The target was a DUF4325 domain-containing protein from Leptospira, possibly just one domain of it. The binding site was a largely helical surface bordered by a strand and a loop, and the binder was a 125-residue nanobody.

Target sequence: MVLKLLDYVSNGSSAMEGNEIFEILLNLLETNENISISFKGLGAVSSSFVNSAFIRLLDKYSFNEIQKRIKFIDTLKIHNNLIKQRFQFETSTRLTNTKV

Starting nanobody: EVQLVESGGGLVQPGGSLRLSCAASGVIFGLYDVGWFRQAPGKGREFVATHEPEWLGGRTNYADSVKGRFTISRDNAGNSVYLQMNSLRAEDTAVYYCLFILSGPGPSERDIKYWGQGTQVTVSS

Modelled complex:
């Protein structure tokens, strides 16, 4: 199953666009084992978009599940760097905080 | 603490093959770009290959001098990265280092880099 972001968003600049993608992903993850998320045609996206669309998945899924069930494809280096940065920060913070 | 342990080096004849391994501990492996660099005696460190996380781009990149002969791979379950080296030549003789990179969040912020201790590869008749 491939989710093409440009079918649903203009440019990935806002949390509002991210929230729409998040709701679509939740539904797709209930009916699909694996999902590919295509950045084809997108330029730079905001951290607000990435947080709202993808980082929020950590509220329902472990990082291991996300890595196994989701692939980001057709990405530029700027997309990869932002996604890694946001997941690195959140997984480190959550690991530290889950002990208490 | 982060530890990277390389293995698989040795002496091999020209045209032979070796497989290098690098096992990591103390990192969230899926967040790192991984790679190999090498350094021949009296020379600077040279890029060999890199591999993005499989779930995030998954792309590989190779130095022109090794394209078609070397293959980088990674194993998330084993927190390991590999370099398959085929059709080895005398000029491939070097100490090979594995490298794990996590890019910094902004333009002025440094990348986090971890280097292994190195493994010697010698290609000689």
């Amino acid at each position: 199953m491939v989710l093409k972001l440009l079918d649903y968003v203009s440019n990935g600049s806002s949390a509002m666009e991210g929230n729409e993608i998040f709701e679509i992903l939740l539904n797709l993850l209930e009916t699909n084992e694996n999902i590919s998320i295509s950045f084809k045609g997108l330029g730079a996206v905001s951290s607000s978009f990435v947080n709202s669309a993808f980082i929020r998945l950590l509220d329902k899924y472990s990082f291991n599940e996300i890595q196994k069930r989701i692939k980001f494809i057709d990405t530029l280096k700027i997309h990869n760097n932002l996604i890694k940065q946001r997941f690195q920060f959140e997984t480190s913070t959550r690991l530290t905080n889950t002990k208490v | 603490e982060v530890q990277l342990v390389e293995s698989g080096g040795g002496l091999v004849q020209p045209g032979g093959s070796l497989r290098l391994s690098c096992a990591a501990s103390g990192v969230i492996f899926g967040l790192y770009d991984v790679g190999w660099f090498r350094q021949a005696p009296g020379k600077g460190r040279e890029f060999v290959a890199t591999h993005e996380p499989e779930w995030l781009g998954g792309r590989t990149n190779y130095a022109d001098s090794v394209k078609g002969r070397f293959t980088i791979s990674r194993d998330n379950a084993g927190n390991s990265v590999y370099l398959q080296m085929n059709s080895l030549r005398a000029e491939d003789t070097a100490v090979y280092y594995c490298l794990f990179i996590l890019s910094g969040p902004g333009p002025s912020e440094r990348d986090i880099k971890y280097w292994g201790q190195g493994t010697q590869v010698t290609v000689s008749s």

All structures and outcomes here were computed, so experiments might show something different. Numbering runs sequentially along each chain and follows no antibody scheme. Every replacement was in the nanobody, and each variant was built on and compared with the best design so far, called the template.

At the start, nanobody I28, L31, W55 and L56 lay against a patch that included target F63, F72, I83 and F87. Nanobody D33 formed a salt bridge with target K84, and CDR3 touched target Q85 and Q88.

## Variant 1: S103Y

The S103Y variant and the template were predicted to bind about equally. Serine at this CDR3 position only grazed target N81, and tyrosine did no more despite its size. Nanobody L56 also lost contact with target N80. The ring added no apparent grip, and the template stayed unchanged.

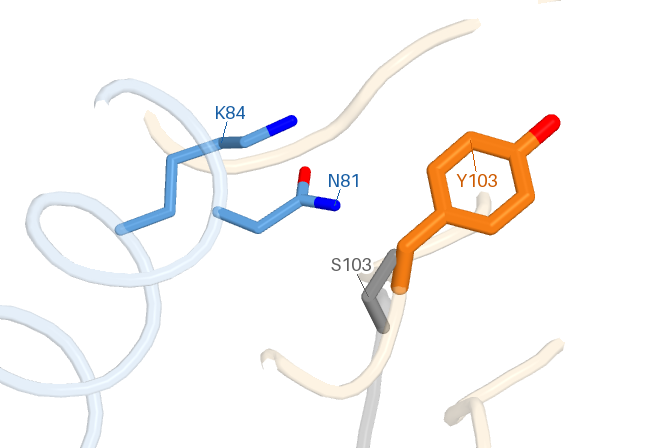
S103Y is shown near target N81 and K84, with the old side chain gray, the new one orange and target residues blue. Throughout, dashed lines are the polar contacts of just the one model drawn; the text follows the consensus of the predictions, so the two can differ.

## Variant 2: L56Y

The binder with L56Y was expected to bind far less avidly than the template. This CDR2 leucine had nestled among target F72, N80, I83 and K84, whereas the tyrosine variant could not be placed reliably on the target. A long, rigid ring probably did not fit the space, so leucine stayed.

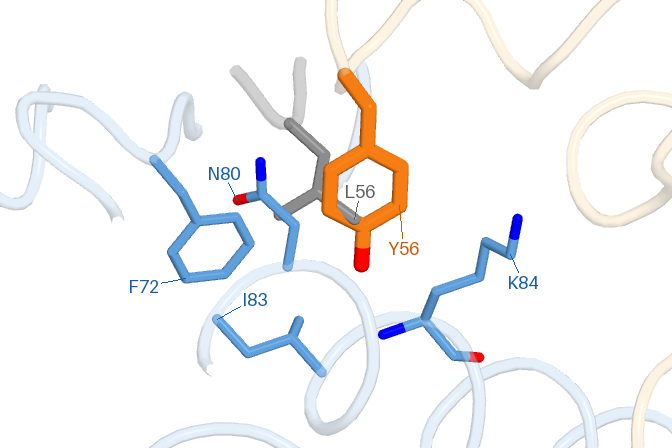
L56Y is shown with target F72, N80, I83 and K84.

## Variant 3: L31M/L56Y

Relative to the template, L31M/L56Y greatly weakened the predicted association. L31 in CDR1 had rested against target F63, F87 and Q88, but this variant again had no dependable binding geometry. Since L56Y alone had the same effect, the pair said little about methionine, except that it could not rescue the tyrosine.

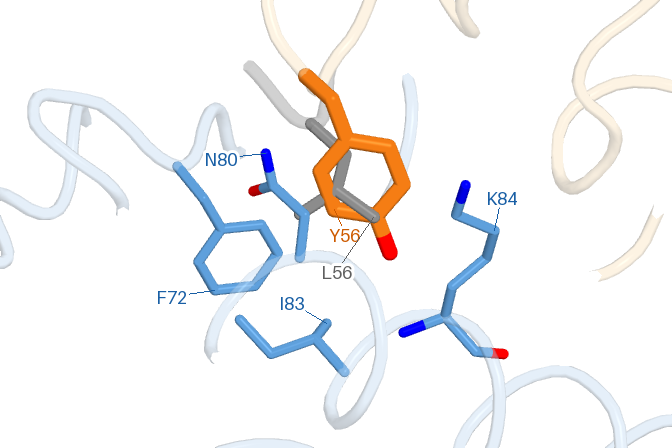
The L56Y replacement is shown among target F72, N80, I83 and K84.

## Variant 4: W55Q

What W55Q did to modelled binding was weaken it severely. The CDR2 tryptophan had covered target F63, Q67, F72 and F87 while its backbone hydrogen-bonded to that of target F72. With glutamine, no trustworthy complex emerged. A flexible amide was presumably a poor partner for this cluster of phenylalanines, and it was dropped.

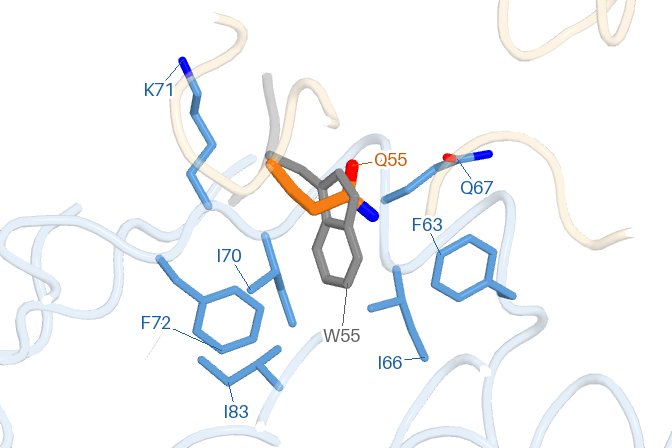
W55Q is shown with nearby target residues including F63, Q67, F72 and I83.

## Variant 5: L31M/L102P

Against the template, the L31M/L102P variant was predicted to bind tighter. Methionine kept leucine's contacts with target F63 and Q88, traded F87 for T91, and added a backbone hydrogen bond to Q88. In CDR3, L102 had leaned on target Q88, which proline scarcely reached.

Elsewhere, nanobody P53 met target K84, L56 gained a backbone hydrogen bond to target N80, and S103 settled against target Q85. A flexible methionine and a stiffer CDR3 may have let the loops seat better, though neither replacement could be credited separately. Both entered the template.

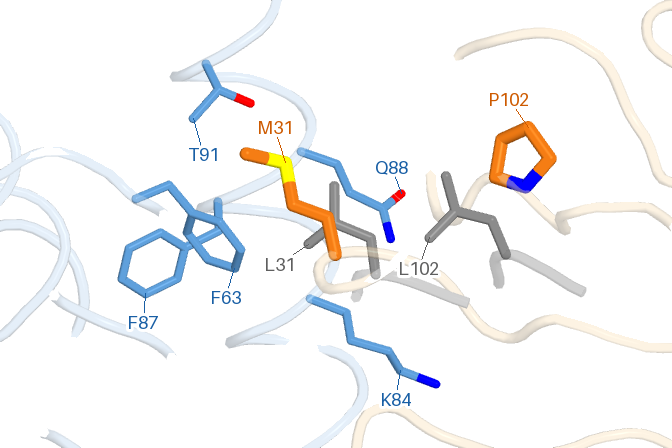
L31M/L102P is shown with target F63, K84, F87, Q88 and T91.

## Variant 6: D33E

The binder carrying D33E was expected to hold the target much less avidly than the template. Aspartate in CDR1 had paired with target K84, but the glutamate variant had no convincing placement. The charge was unchanged, which suggested that the extra methylene put the carboxylate in an unsuitable position. Aspartate was retained.

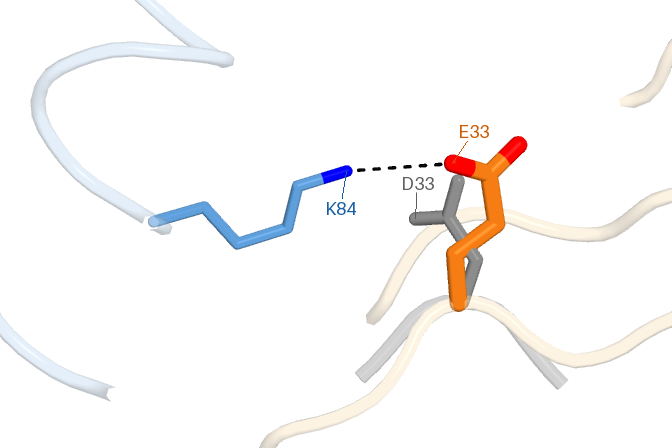
D33E is shown beside target K84.

## Variant 7: Y32N/G104D

Compared with the template, Y32N/G104D sharply weakened the computed association. Y32 in CDR1 had lain against target Q88, which asparagine only brushed. G104 in CDR3 had skimmed target Q85, while aspartate made no lasting contact. The backbone hydrogen bonds from nanobody M31 and S103 to target Q88 disappeared, as did the contact of S103 with target Q85. Neither replacement was kept.

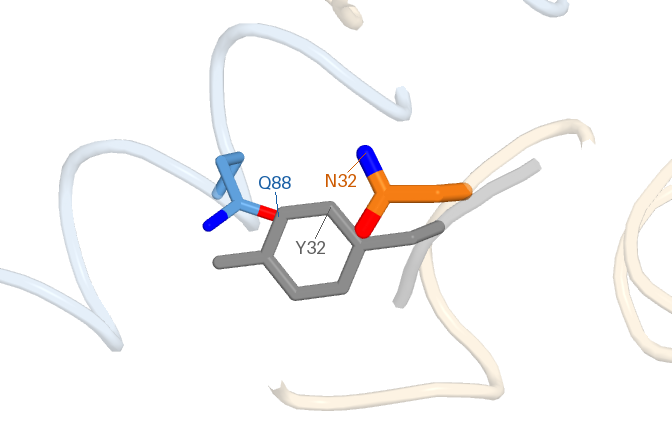
The Y32N replacement is shown beside target Q88.

## Variant 8: Y32N

The predicted effect of Y32N alone was to weaken binding, though less drastically than the pair had. Asparagine again hardly reached target Q88, and the same M31 and S103 contacts vanished. The tyrosine ring therefore seemed to support the arrangement around that glutamine, and it stayed. The comparison also implied an extra cost from G104D, perhaps through reduced backbone freedom.

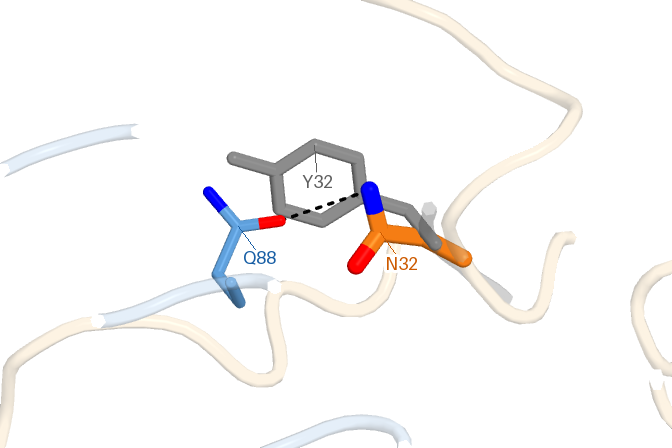
Y32N is shown with target Q88.

## Variant 9: S103E

The S103E variant bound tighter than the template in the prediction. Serine had touched target Q85 and made a backbone hydrogen bond to Q88. Glutamate preserved both, extended along target N81 and K84, and formed a salt bridge with K84.

A long, flexible polar side chain apparently followed this helical face in a way tyrosine had not on the earlier template. Reach and charge had changed together, so their contributions could not be separated here. S103E was carried forward.

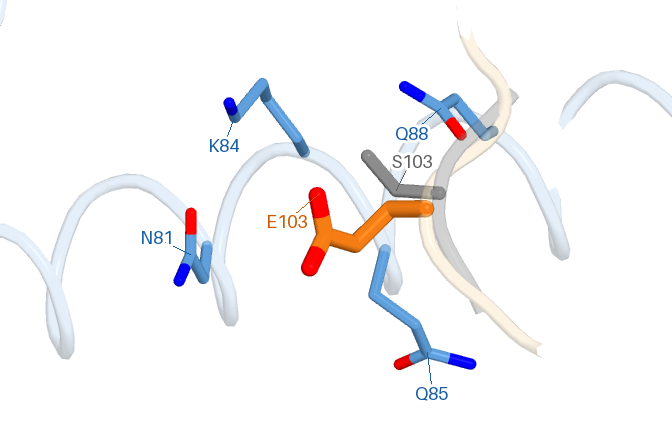
S103E is shown with target N81, K84, Q85 and Q88.

## Variant 10: W55F

With W55F, the binder was expected to bind more avidly than the template. Phenylalanine retained tryptophan's contacts with target F63, Q67, F72 and F87, plus the backbone hydrogen bond to F72, but gave up a contact with target I83. The contacts alone did not explain the gain, although a more compact aromatic ring may have fitted more comfortably. W55F joined the template.

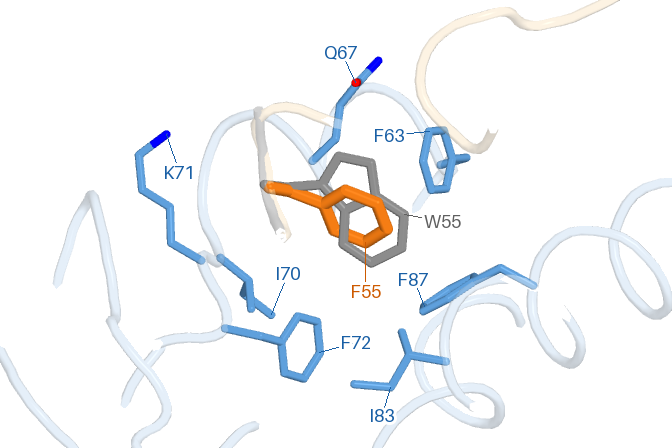
W55F is shown with target residues including F63, Q67, F72, I83 and F87.

## Variant 11: D33S/R59Y

Relative to the template, D33S/R59Y greatly weakened the modelled association. Serine lost aspartate's salt bridge and only grazed target K84. R59 in CDR2 had been in light contact with target T75 and N80, and tyrosine found no steady partner.

Nanobody E52 picked up a salt bridge to target K84 and F55 reached target I83, while E103 left target N81. Losing D33 was the likelier cause, with E52 unable to compensate, but the replacements were not separated. Both were discarded.

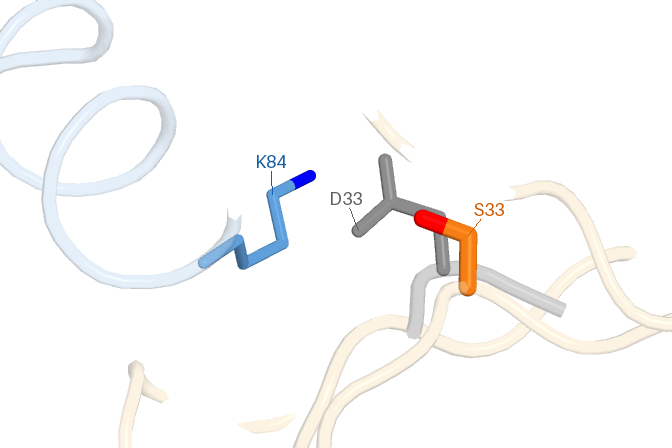
The D33S replacement is shown beside target K84.

## Variant 12: I101T

What I101T did to predicted binding was weaken it. This CDR3 isoleucine had only just reached target Q88, and threonine made no persistent contact. Nanobody P102 gained a backbone hydrogen bond to target Q88, but E103 lost its hold on target N81 and K84, including the salt bridge. Isoleucine probably helped position the loop, and it was retained.

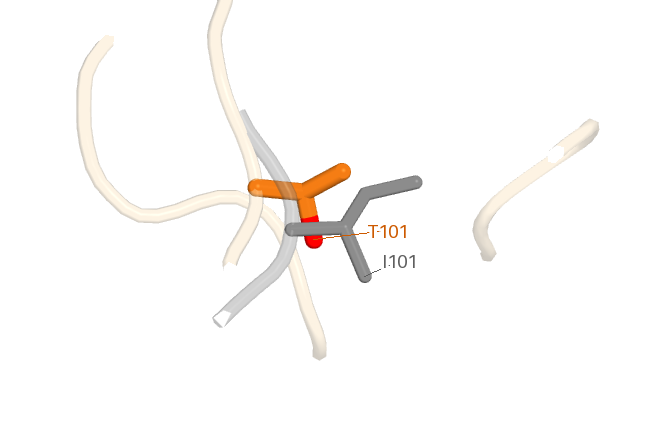
I101T is shown with no target residue close enough to be drawn.

## Variant 13: Y32S/R59T

The Y32S/R59T variant was predicted to bind far more weakly than the template. Serine exchanged the ring's contact with target Q88 for a hydrogen bond, and threonine lost arginine's faint contacts with target T75 and N80. Nanobody F55 also reached target I83, and framework residue N76 hydrogen-bonded to target Q67.

The result fitted a need for bulk at position 32, although R59T could have contributed. The new hydrogen bonds did not make up the difference, and the template stood.

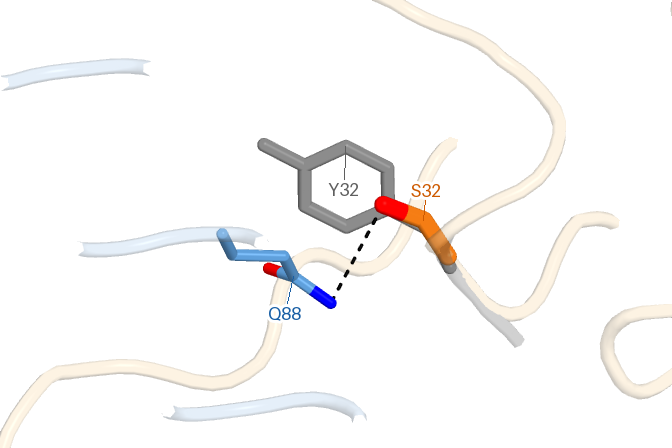
The Y32S replacement is shown beside target Q88.

## Variant 14: P107G

The binder with P107G was expected to bind about as avidly as the template. Neither proline nor glycine at this CDR3 position contacted the target consistently. Extra flexibility here seemed to matter little, and proline stayed.

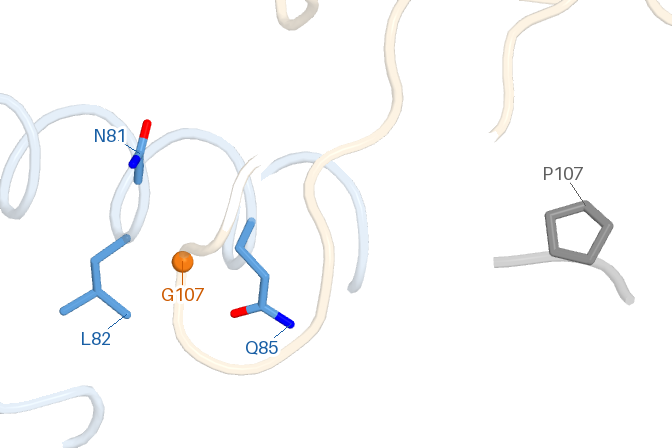
P107G is shown near target N81, L82 and Q85, with the old binder laid onto the new pose.

## Variant 15: F55L

Compared with the template, F55L drastically weakened the predicted association. Leucine kept the contacts with target F63, Q67 and F72 and the backbone hydrogen bond, but lost target F87 and touched I66 and I70 instead. Nanobody M31 left target T91 and met I83 and K84, L56 lost its hydrogen bond to target N80, and N76 gained one to target Q67.

Hydrophobicity alone was apparently insufficient. Together with the glutamine result, this suggested that the site needed a flat aromatic ring extending to target F87. Phenylalanine stayed.

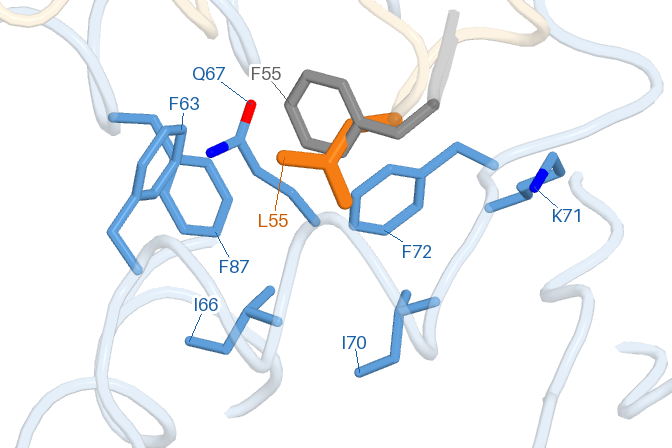
F55L is shown with target residues including F63, I66, I70, F72 and F87.

## Variant 16: D33N/L56A

The computed effect of D33N/L56A was to weaken binding severely, and no reliable complex was obtained. Asparagine removed the charge that had paired with target K84. Alanine removed most of the side chain that had sat among target F72, N80, I83 and K84. Either loss could plausibly have been responsible, and neither replacement was adopted.

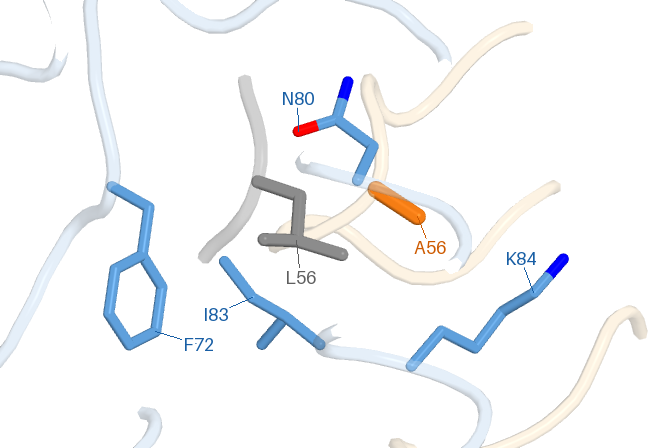
The L56A replacement is shown with target F72, N80, I83 and K84.

## Variant 17: E103Q

The E103Q variant and the template were predicted to bind about the same. Glutamine lost the salt bridge but still lay along target N81, K84 and Q85 and kept the backbone hydrogen bond to Q88. Nanobody N76 gained contact and a hydrogen bond with target Q67, and P107 met target F89.

Reach thus seemed more important than charge at position 103, though the new contacts might have offset a loss. Glutamate remained in the template.

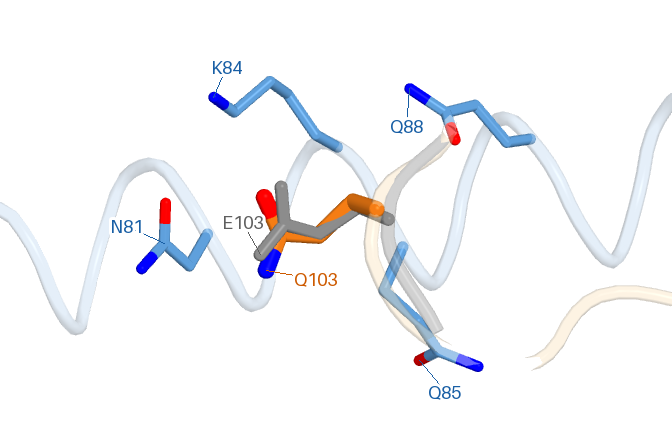
E103Q is shown with target N81, K84, Q85 and Q88.

## The resulting design

The best design carried L31M/W55F/L102P/S103E. It was predicted to bind far better than the starting nanobody, with moderate confidence in the modelled interface.

Final sequence: EVQLVESGGGLVQPGGSLRLSCAASGVIFGMYDVGWFRQAPGKGREFVATHEPEFLGGRTNYADSVKGRFTISRDNAGNSVYLQMNSLRAEDTAVYYCLFIPEGPGPSERDIKYWGQGTQVTVSS

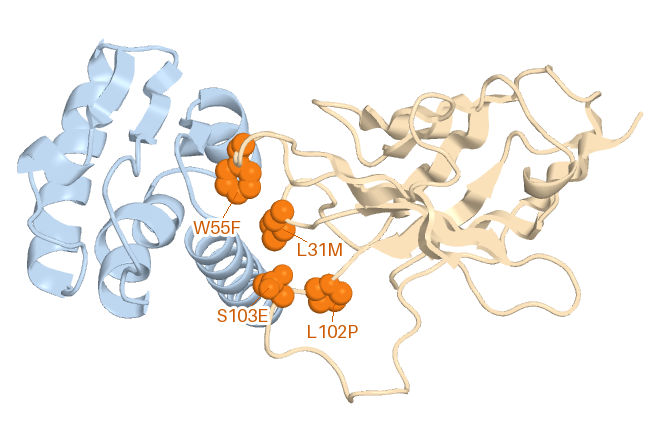
The whole final complex is shown with the target pale blue, the binder pale orange and the side chains that differ from the start as orange spheres.

## What the target wanted

The predictions favored an aromatic ring at nanobody position 55 against target F63, F72 and F87, with phenylalanine ahead of tryptophan. Beside it they favored leucine at 56, and backbone hydrogen bonds from these positions to target F72 and N80. Target K84 was best served by aspartate at nanobody position 33, plus a long polar side chain at 103, either glutamate or glutamine. Around target Q88, they favored nanobody Y32, the M31/P102 combination, and I101 as probable loop support.

The replacements to avoid, by these predictions, were glutamine or leucine at 55, tyrosine at 56, glutamate at 33, asparagine at 32 and threonine at 101. Neutral residues at 33, serine at 32, alanine at 56, aspartate at 104 and replacements of R59 also fared poorly, but were seen only in pairs.